Designing a nanobody against a DUF5655 domain-containing protein from Micrococcales

Target sequence: MSDDVEPWTVERHLAAASAPSAALYERLDAVLRSFGPVRVSVSKTAVTFKGTRRGFAGARPKGDGLVGYLDLMRRLPEDPRIRSAVPYQRNLVVHQFRLLEDADLDDQFVAWLREGYDVGCGAHLQA

Starting nanobody, numbered sequentially rather than by an antibody scheme: EVQLVESGGGLVQAGGSLRLSCVASGITLSDFNYAWYRQPPGNERDWVATIEDGKLSYADSVKGRFTVSRDNAKNTLYLQMNSLEPEDTATYYCWDAAGEIWGQGTLVTVSS

Modelled complex:
């Protein structure tokens, strides 16, 4: 029997995750939800976080940390947590990130997540 | 294991058309974010088009000439490229931003 017919869920991703990675995911999720309404769509490759108008970020457990992406209206300065940044859509840059430990989700990263949430609510369309 | 495999590239004369395919395996294509990128010789990778939650968007340089579509039954993403110009010469990649997955690329050469 193929597992491809069963839906992917946040719980399924976390069941395979280490305890530190699962805790970091829950922390990121809580931060995002503190900004306002958030919906998720889940696939084998990621949990995608959506604001009121569109998706703006995704994440999944990897090792003891997280990997994911973040849509912003600018390219971030160089930072070891940001593995790449490419133009993505009109006026957006998608950043691939990796958080290796709890301390990587600091006030600066939270500020970047807030910028992404604003994109998720359509800020890039209002500029 | 998730893989994306591009095909359909080749040599075409200016004004011509090509359709690129990106076959996904290990995942079922859905309304999640997928994109086409291209890398001209000696240059950085440029964004071409995105499907996001079923919505399509295009770079200004290709708008009106390129069309993205998806065939879920074949688990395949397409890029229809019309009215090709020599500036469209590049290796074209499909990409799953959610999983950070790139295909191997397919070369398109547009001759004048």
């Amino acid at each position: 029997m193929s597992d491809d017919v069963e839906p992917w869920t946040v719980e399924r991703h976390l069941a395979a995750a280490s305890a530190p990675s699962a805790a970091l995911y829950e922390r990121l999720d809580a931060v995002l939800r503190s900004f306002g309404p958030v919906r998720v769509s889940v696939s084998k490759t990621a949990v995608t976080f959506k604001g009121t108008r569109r998706g703006f970020a995704g994440a999944r457990p990897k090792g003891d940390g997280l990997v994911g992406y973040l849509d912003l209206m600018r390219r971030l300065p160089e930072d070891p947590r940001i593995r790449s940044a490419v133009p993505y859509q009109r006026n957006l840059v998608v950043h691939q990130f990796r958080l290796l430990e709890d301390a990587d989700l600091d006030d600066q990263f939270v500020a970047w997540l807030r910028e992404g949430y604003d994109v998720g609510c359509g800020a890039h369309l209002q500029a | 294991e998730v893989q994306l495999v591009e095909s359909g590239g080749g040599l075409v004369q200016a004004g011509g058309s090509l359709r690129l395919s990106c076959v996904a395996s290990g995942i079922t294509l859905s309304d999640f974010n997928y994109a086409w990128y291209r890398q001209p010789p000696g240059n950085e990778r440029d964004w071409v088009a995105t499907i996001e939650d079923g919505k399509l968007s295009y770079a200004d340089s290709v708008k009106g000439r390129f069309t993205v579509s998806r065939d879920n039954a074949k688990n395949t993403l397409y890029l229809q490229m019309n009215s090709l110009e020599p500036e469209d010469t590049a290796t074209y990649y499909c990409w799953d931003a959610a999983g950070e997955i790139w295909g191997q690329g397919t070369l398109v050469t547009v001759s004048s």

All structures and binding changes here are computed predictions, and none has been checked by experiment.

1. Is the nanobody's p.Asn33Arg variant predicted to bind better or worse than the reference, the best design so far? Result: Better, and it becomes the reference. In CDR1, Asn33 only grazes target Tyr69 and Tyr88. Arginine lies against both rings, hydrogen-bonds to Tyr88 and the Gly55 backbone, and forms a salt bridge with Asp71. Its reach and charge probably outweigh repulsion from target Arg54.

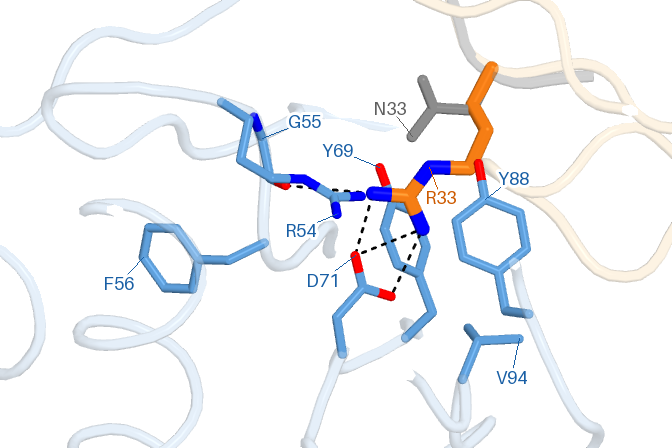
Close-up of p.Asn33Arg (old side chain gray, new orange) with target Tyr69, Asp71 and Tyr88 (blue). These views use one predicted model apiece and draw its polar contacts as dashes; a bond that most other predictions lack is treated as absent in the text.

2. Are p.Asp31Glu and p.Glu100Asp together expected to increase affinity? Result: Yes, an increase is expected, and both carry forward. Position 31 in CDR1 has no lasting contact either way. In CDR3, the shorter Asp100 keeps the salt bridge to target Arg83 and rests against Gln96, while binder Ala97 gains a backbone hydrogen bond to Gln96. The loop may sit more snugly, but neither mutation is tested alone.

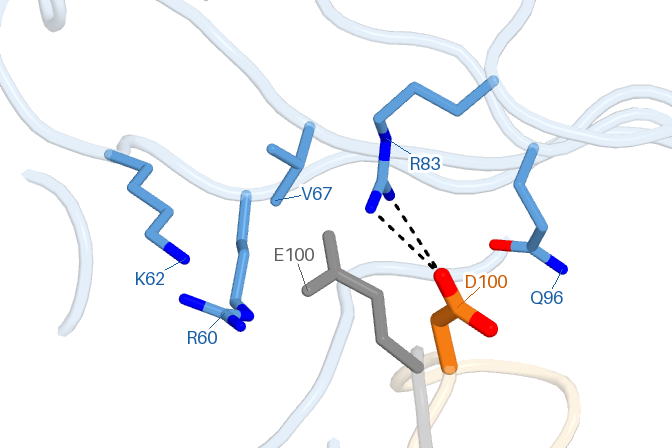
Close-up of p.Glu100Asp with target Arg83 and Gln96.

3. If I introduce p.Arg33Trp and p.Ser57His, does predicted binding go down? Result: Yes, it drops sharply. Tryptophan still meets target Tyr69 and Tyr88 but cannot pair with Asp71. Position 57 in CDR2 touches target Gln89 as either residue, so the lost salt bridge is the likelier cause.

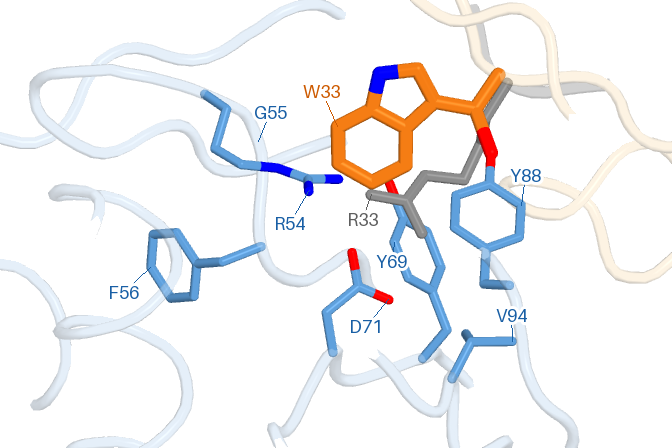
Close-up of p.Arg33Trp with target Tyr69, Asp71 and Tyr88.

4. Does the variant with p.Phe32Asn and p.Arg33Phe bind better or worse in the model? Result: Worse. Position 32 trades contact with target Ser41, Val42 and Ser43 for a hydrogen bond to Ser43. Phe33 lies against target Thr48, Gly55 and Tyr69 but gives up Tyr88 and Asp71. Again, a ring seems a poor substitute for the charge.

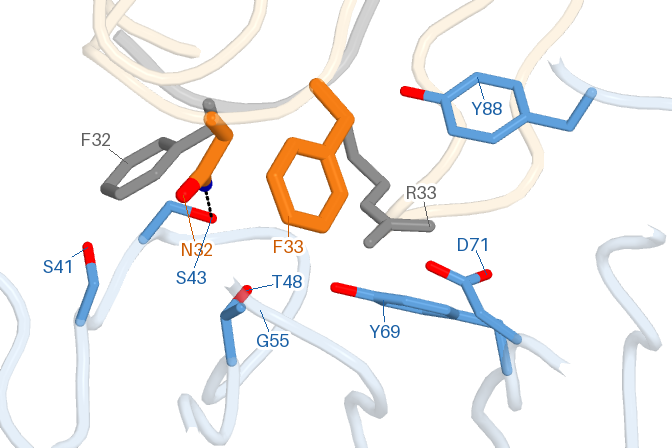
Close-up of p.Phe32Asn and p.Arg33Phe with target Ser43, Tyr69 and Asp71.

5. Are p.Arg33Gln and p.Thr50Trp expected to increase affinity? Result: No, a large decrease is expected. Neutral Gln33 merely brushes target Tyr69, abandoning Asp71 and Tyr88. In CDR2, Trp50 keeps threonine's contact with target Tyr88, adding a hydrogen bond to it and contact with Val94. This apparently cannot replace the arginine, and the added bulk may itself be costly.

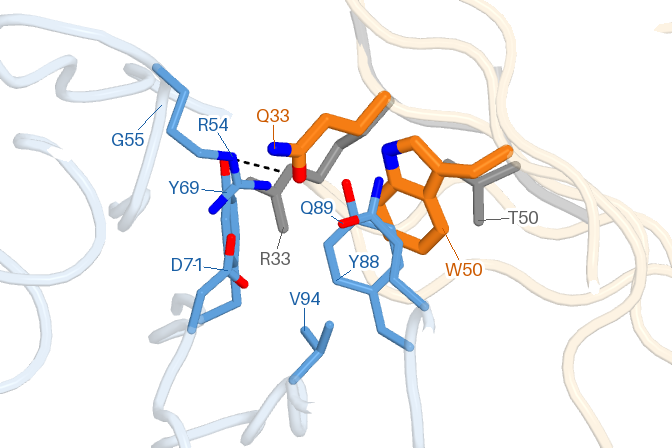
Close-up of p.Arg33Gln and p.Thr50Trp with target Asp71, Tyr88 and Val94.

6. With p.Ser57Ile and p.Asp100Ser, does predicted binding go down? Result: Yes, it drops. Ile57 touches target Gln89 as serine does. Ser100 stays against target Gln96 but loses the Arg83 salt bridge, and binder Asp96 loses a hydrogen bond to target Thr45. Which mutation is responsible is unclear.

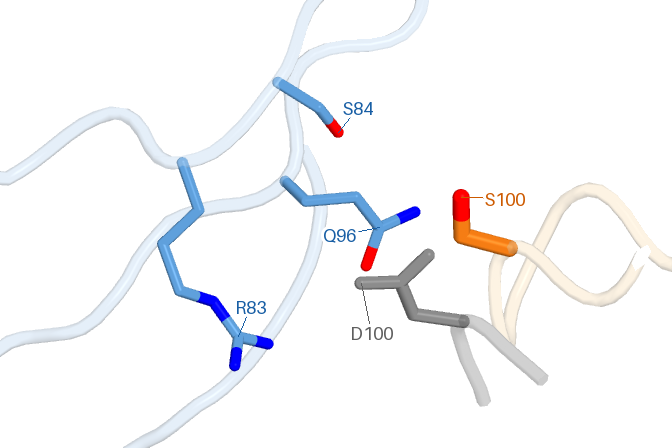
Close-up of p.Asp100Ser with target Arg83 and Gln96.

7. Is the variant with p.Ile27Phe and p.Gly99Ile predicted to bind better or worse? Result: Neither; it is about the same, and the reference stays. In CDR3, Ile99 settles against target Thr45 and Arg60, which glycine hardly reaches. In CDR1, Phe27 only skims target Thr45, where isoleucine contacts both Lys44 and Thr45. Gains and losses may cancel.

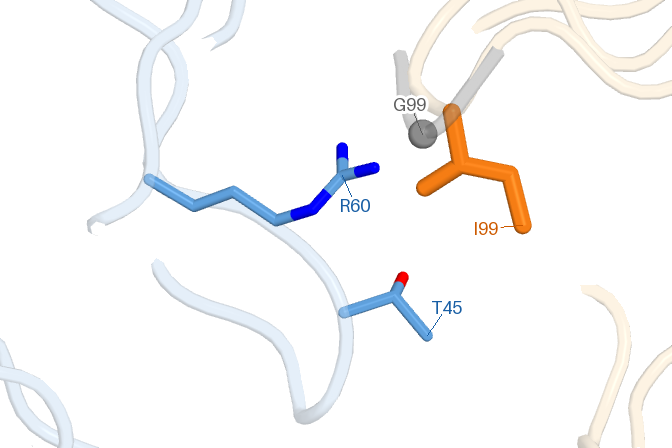
Close-up of p.Gly99Ile with target Thr45 and Arg60.

8. Are p.Phe32Asp and p.Ala97Ile expected to increase affinity? Result: Yes, a large increase is expected, and this becomes the reference. Asp32 replaces the ring's contacts with a hydrogen bond to target Ser43, plausibly suiting that polar strand. In CDR3, Ile97 rests on target Tyr69, whereas alanine touches Tyr88, and the backbone bond to Gln96 survives. Binder Thr50, Ser57 and the Ala98 backbone gain hydrogen bonds to target Tyr88, Gln89 and Arg60, respectively. The credit belongs to the pair.

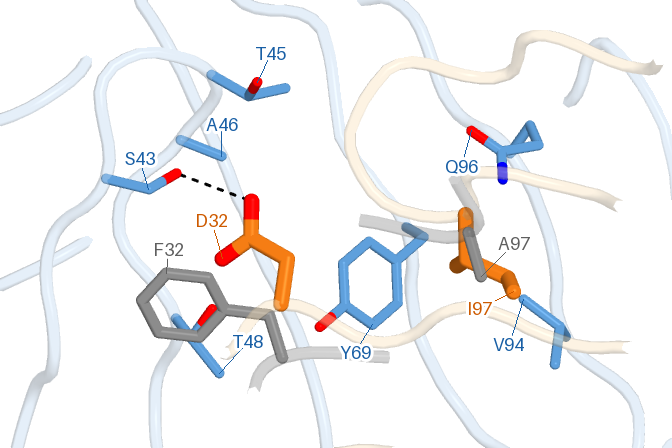
Close-up of p.Phe32Asp and p.Ala97Ile with target Ser43, Tyr69 and Gln96.

9. If I introduce p.Asp100Asn, does predicted binding go down? Result: No, it holds steady, and the reference keeps Asp100. Asparagine loses the salt bridge to target Arg83 but stays against Gln96. This suggests that size and polarity matter more here than charge.

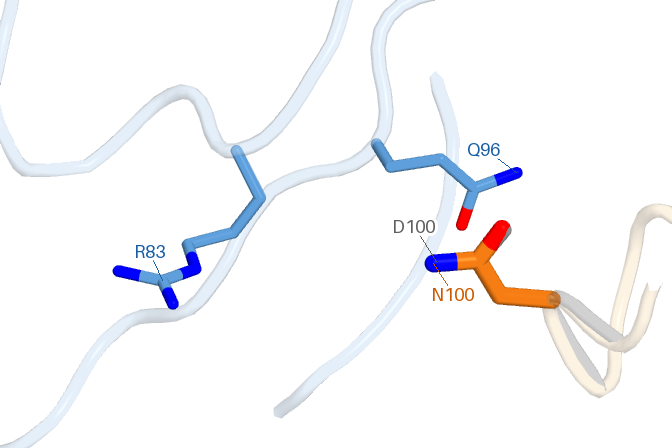
Close-up of p.Asp100Asn with target Arg83 and Gln96.

10. Does the variant with p.Trp95Glu and p.Asp100Gln bind better or worse in the model? Result: Much worse. In CDR3, Trp95 covers target Val86, Val94 and Gln96, while glutamate offers only a hydrogen bond to Gln96. Gln100 swaps the salt bridge for hydrogen bonds to target Arg83 and the Gly68 and Phe97 backbones. Replacing a ring with a charge beside two valines is probably the main cost.

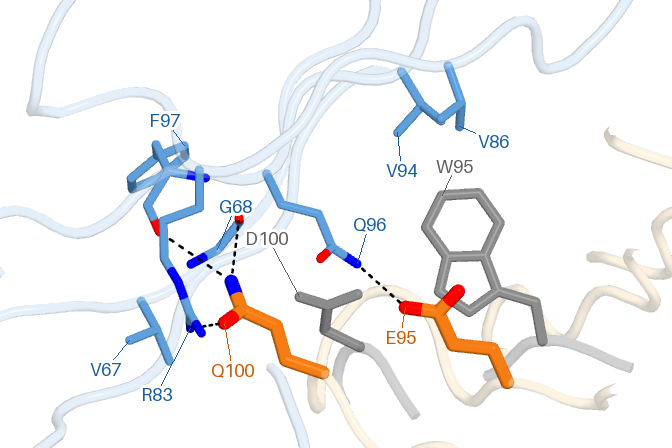
Close-up of p.Trp95Glu and p.Asp100Gln with target Arg83, Val86, Val94 and Gln96.

11. Are p.Ile97Gln and p.Asp100Trp expected to increase affinity? Result: No, a large decrease is expected. Gln97 touches target Tyr69 and Val94 but loses the backbone bond to Gln96. Trp100 leaves target Arg83 and spreads over Tyr69, His95 and Gln96. Binder Ala98 also loses its bond to target Arg60, suggesting that CDR3 is unsettled.

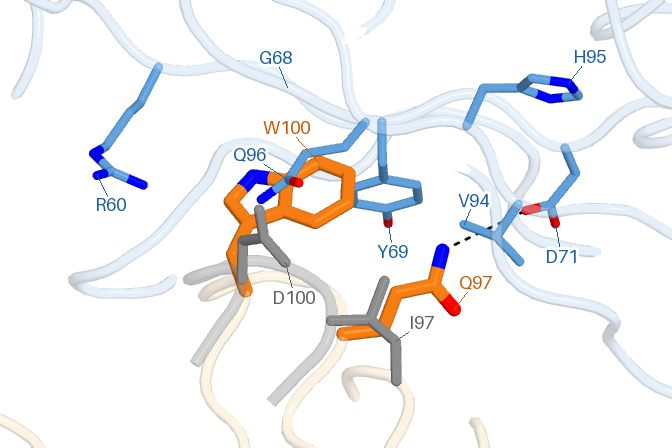
Close-up of p.Ile97Gln and p.Asp100Trp with target Tyr69, His95 and Gln96.

12. If I introduce p.Thr50Leu, does predicted binding go down? Result: Yes, it drops. Leucine touches target Tyr88 and Gln89 but lacks the hydroxyl that bonds threonine to Tyr88. Binder Ile97 and Ala98 also lose their contacts with target Tyr69 and Arg60. A small polar side chain seems to fit better.

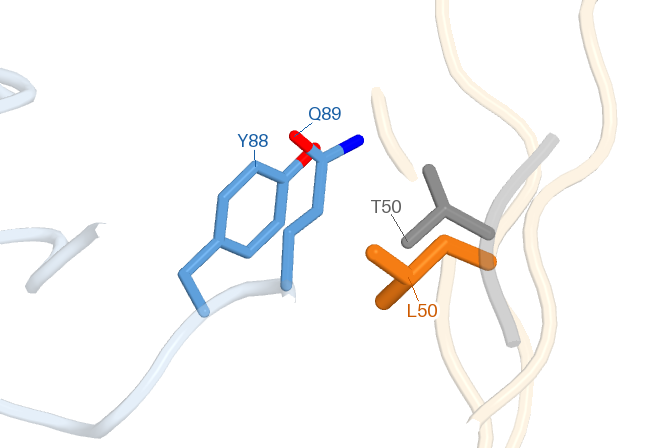
Close-up of p.Thr50Leu with target Tyr88 and Gln89.

13. Is the variant with p.Ser30Lys and p.Asp100Leu predicted to bind better or worse? Result: Much worse. In CDR1, Ser30 just grazes target Ser43, and lysine finds no lasting partner. Leu100 leaves target Arg83 and lies against Val67, Gly68, Tyr69 and Gln96, while binder Trp95 and Ile97 lose their contacts with Gln96. The hydrophobic side chain may be displacing its neighbors.

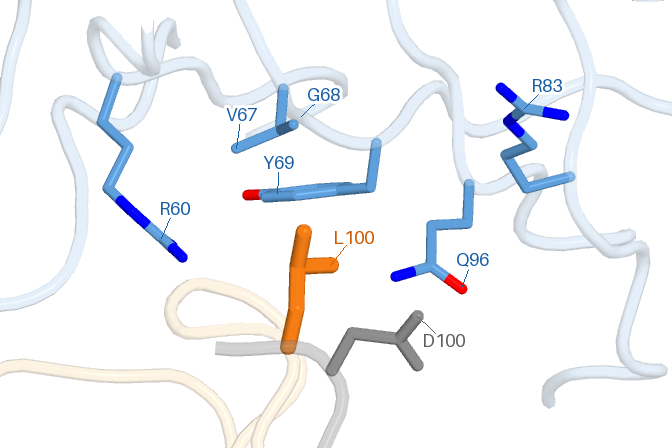
Close-up of p.Asp100Leu with target Val67, Tyr69, Arg83 and Gln96.

14. Are p.Ile27Asn and p.Asp32Met expected to increase affinity? Result: No, a decrease is expected. Position 27 exchanges a faint contact with target Thr45 for contact with Lys44. Met32 rests on target Ser43 and Thr48 without aspartate's hydrogen bond, which may explain part of the loss.

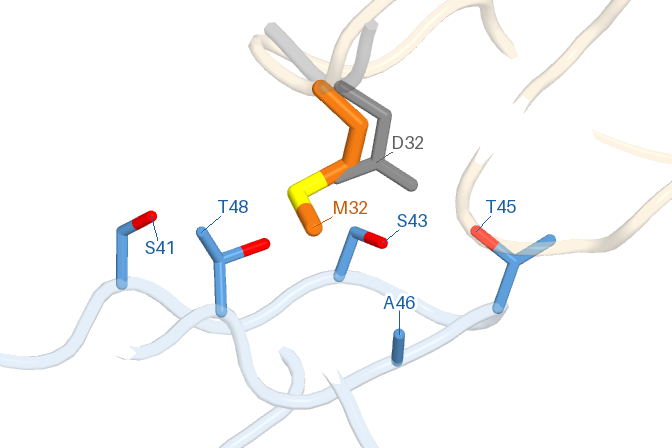
Close-up of p.Asp32Met with target Ser43 and Thr48.

15. With p.Glu52Arg and p.Ile97Arg, does predicted binding go down? Result: Yes, it drops sharply. In CDR2, Glu52 makes only glancing contacts, whereas Arg52 reaches target Tyr88, Gln89 and Leu92 and approaches the positive Arg54. Arg97 keeps isoleucine's contacts and adds target Tyr88 and Val94. Both new arginines pair with target Asp71, binder Arg33 loses that partner, and the nanobody repositions. Three positive charges probably overcrowd a site with one acid.

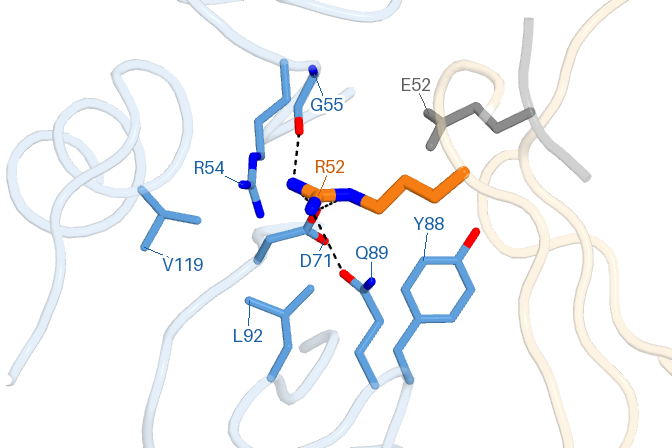
Close-up of p.Glu52Arg with target Arg54, Asp71, Tyr88 and Gln89.

16. Does the variant with p.Arg33Gly and p.Asp100Gln bind better or worse in the model? Result: Much worse. Glycine gives up target Tyr69, Asp71 and Tyr88, Gln100 keeps Gln96 but loses Arg83, and the nanobody sits differently. Since variant 9 tolerates losing the Arg83 bridge, the missing arginine is the stronger suspect.

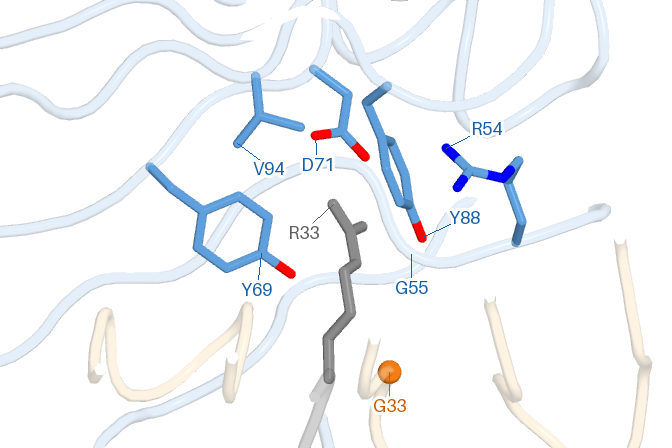
Close-up of p.Arg33Gly with target Tyr69, Asp71 and Tyr88.

17. Are p.Ile97Leu and p.Ala98Tyr expected to increase affinity? Result: No, a large decrease is expected. Leu97 touches target Tyr69, Tyr88 and Val94, and Tyr98 also leans on Tyr69. However, their backbone bonds to target Gln96 and Arg60 disappear, as do the hydrogen bonds from binder Thr50 and Ser57. The added bulk seems to cost more than it gains.

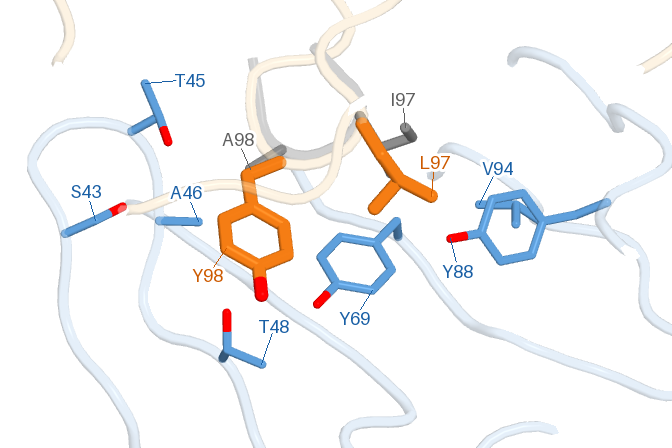
Close-up of p.Ile97Leu and p.Ala98Tyr with target Tyr69, Tyr88 and Val94.

The best design is variant 8, carrying p.Asp31Glu, p.Phe32Asp, p.Asn33Arg, p.Ala97Ile and p.Glu100Asp. It is predicted to bind far better than the starting nanobody, with a confidently modelled interface.

Final sequence: EVQLVESGGGLVQAGGSLRLSCVASGITLSEDRYAWYRQPPGNERDWVATIEDGKLSYADSVKGRFTVSRDNAKNTLYLQMNSLEPEDTATYYCWDIAGDIWGQGTLVTVSS

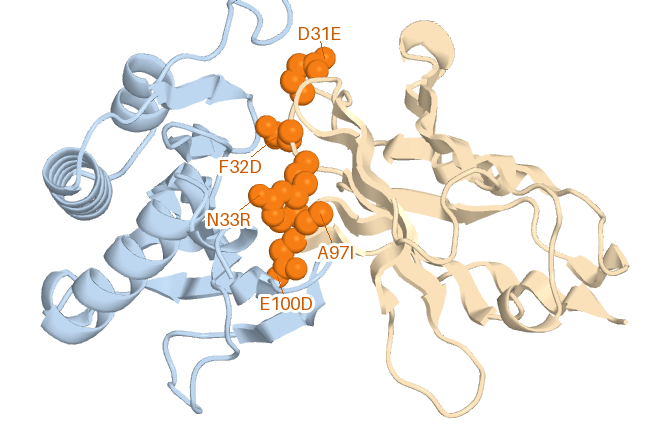
The final complex, with the target pale blue, the binder pale orange and side chains that differ from the start as orange spheres.

Against this target, the predictions favor arginine at binder position 33, lying against target Tyr69 and Tyr88 and pairing with Asp71. They favor hydrophobic cover from binder Trp95 over target Val86 and Val94, and from Ile97 on target Tyr69, with the CDR3 backbone bonded to target Gln96 and Arg60. Small polar side chains suit binder positions 32 (aspartate, to target Ser43), 50 (threonine, to target Tyr88) and 100 (aspartate or asparagine, beside target Gln96). Binder Tyr37 and Trp47 along target Val86 to Gln89, and salt bridges from binder Asp53 and Asp60 to target Lys50 and Arg90, persist but are never varied.

The predictions argue against replacing binder Arg33 or Trp95, crowding target Asp71 with more arginines, and adding bulk at binder positions 50, 98 or 100, although most of this evidence comes from paired mutations. Extra contacts tend not to pay when they cost the backbone hydrogen bonds of CDR3.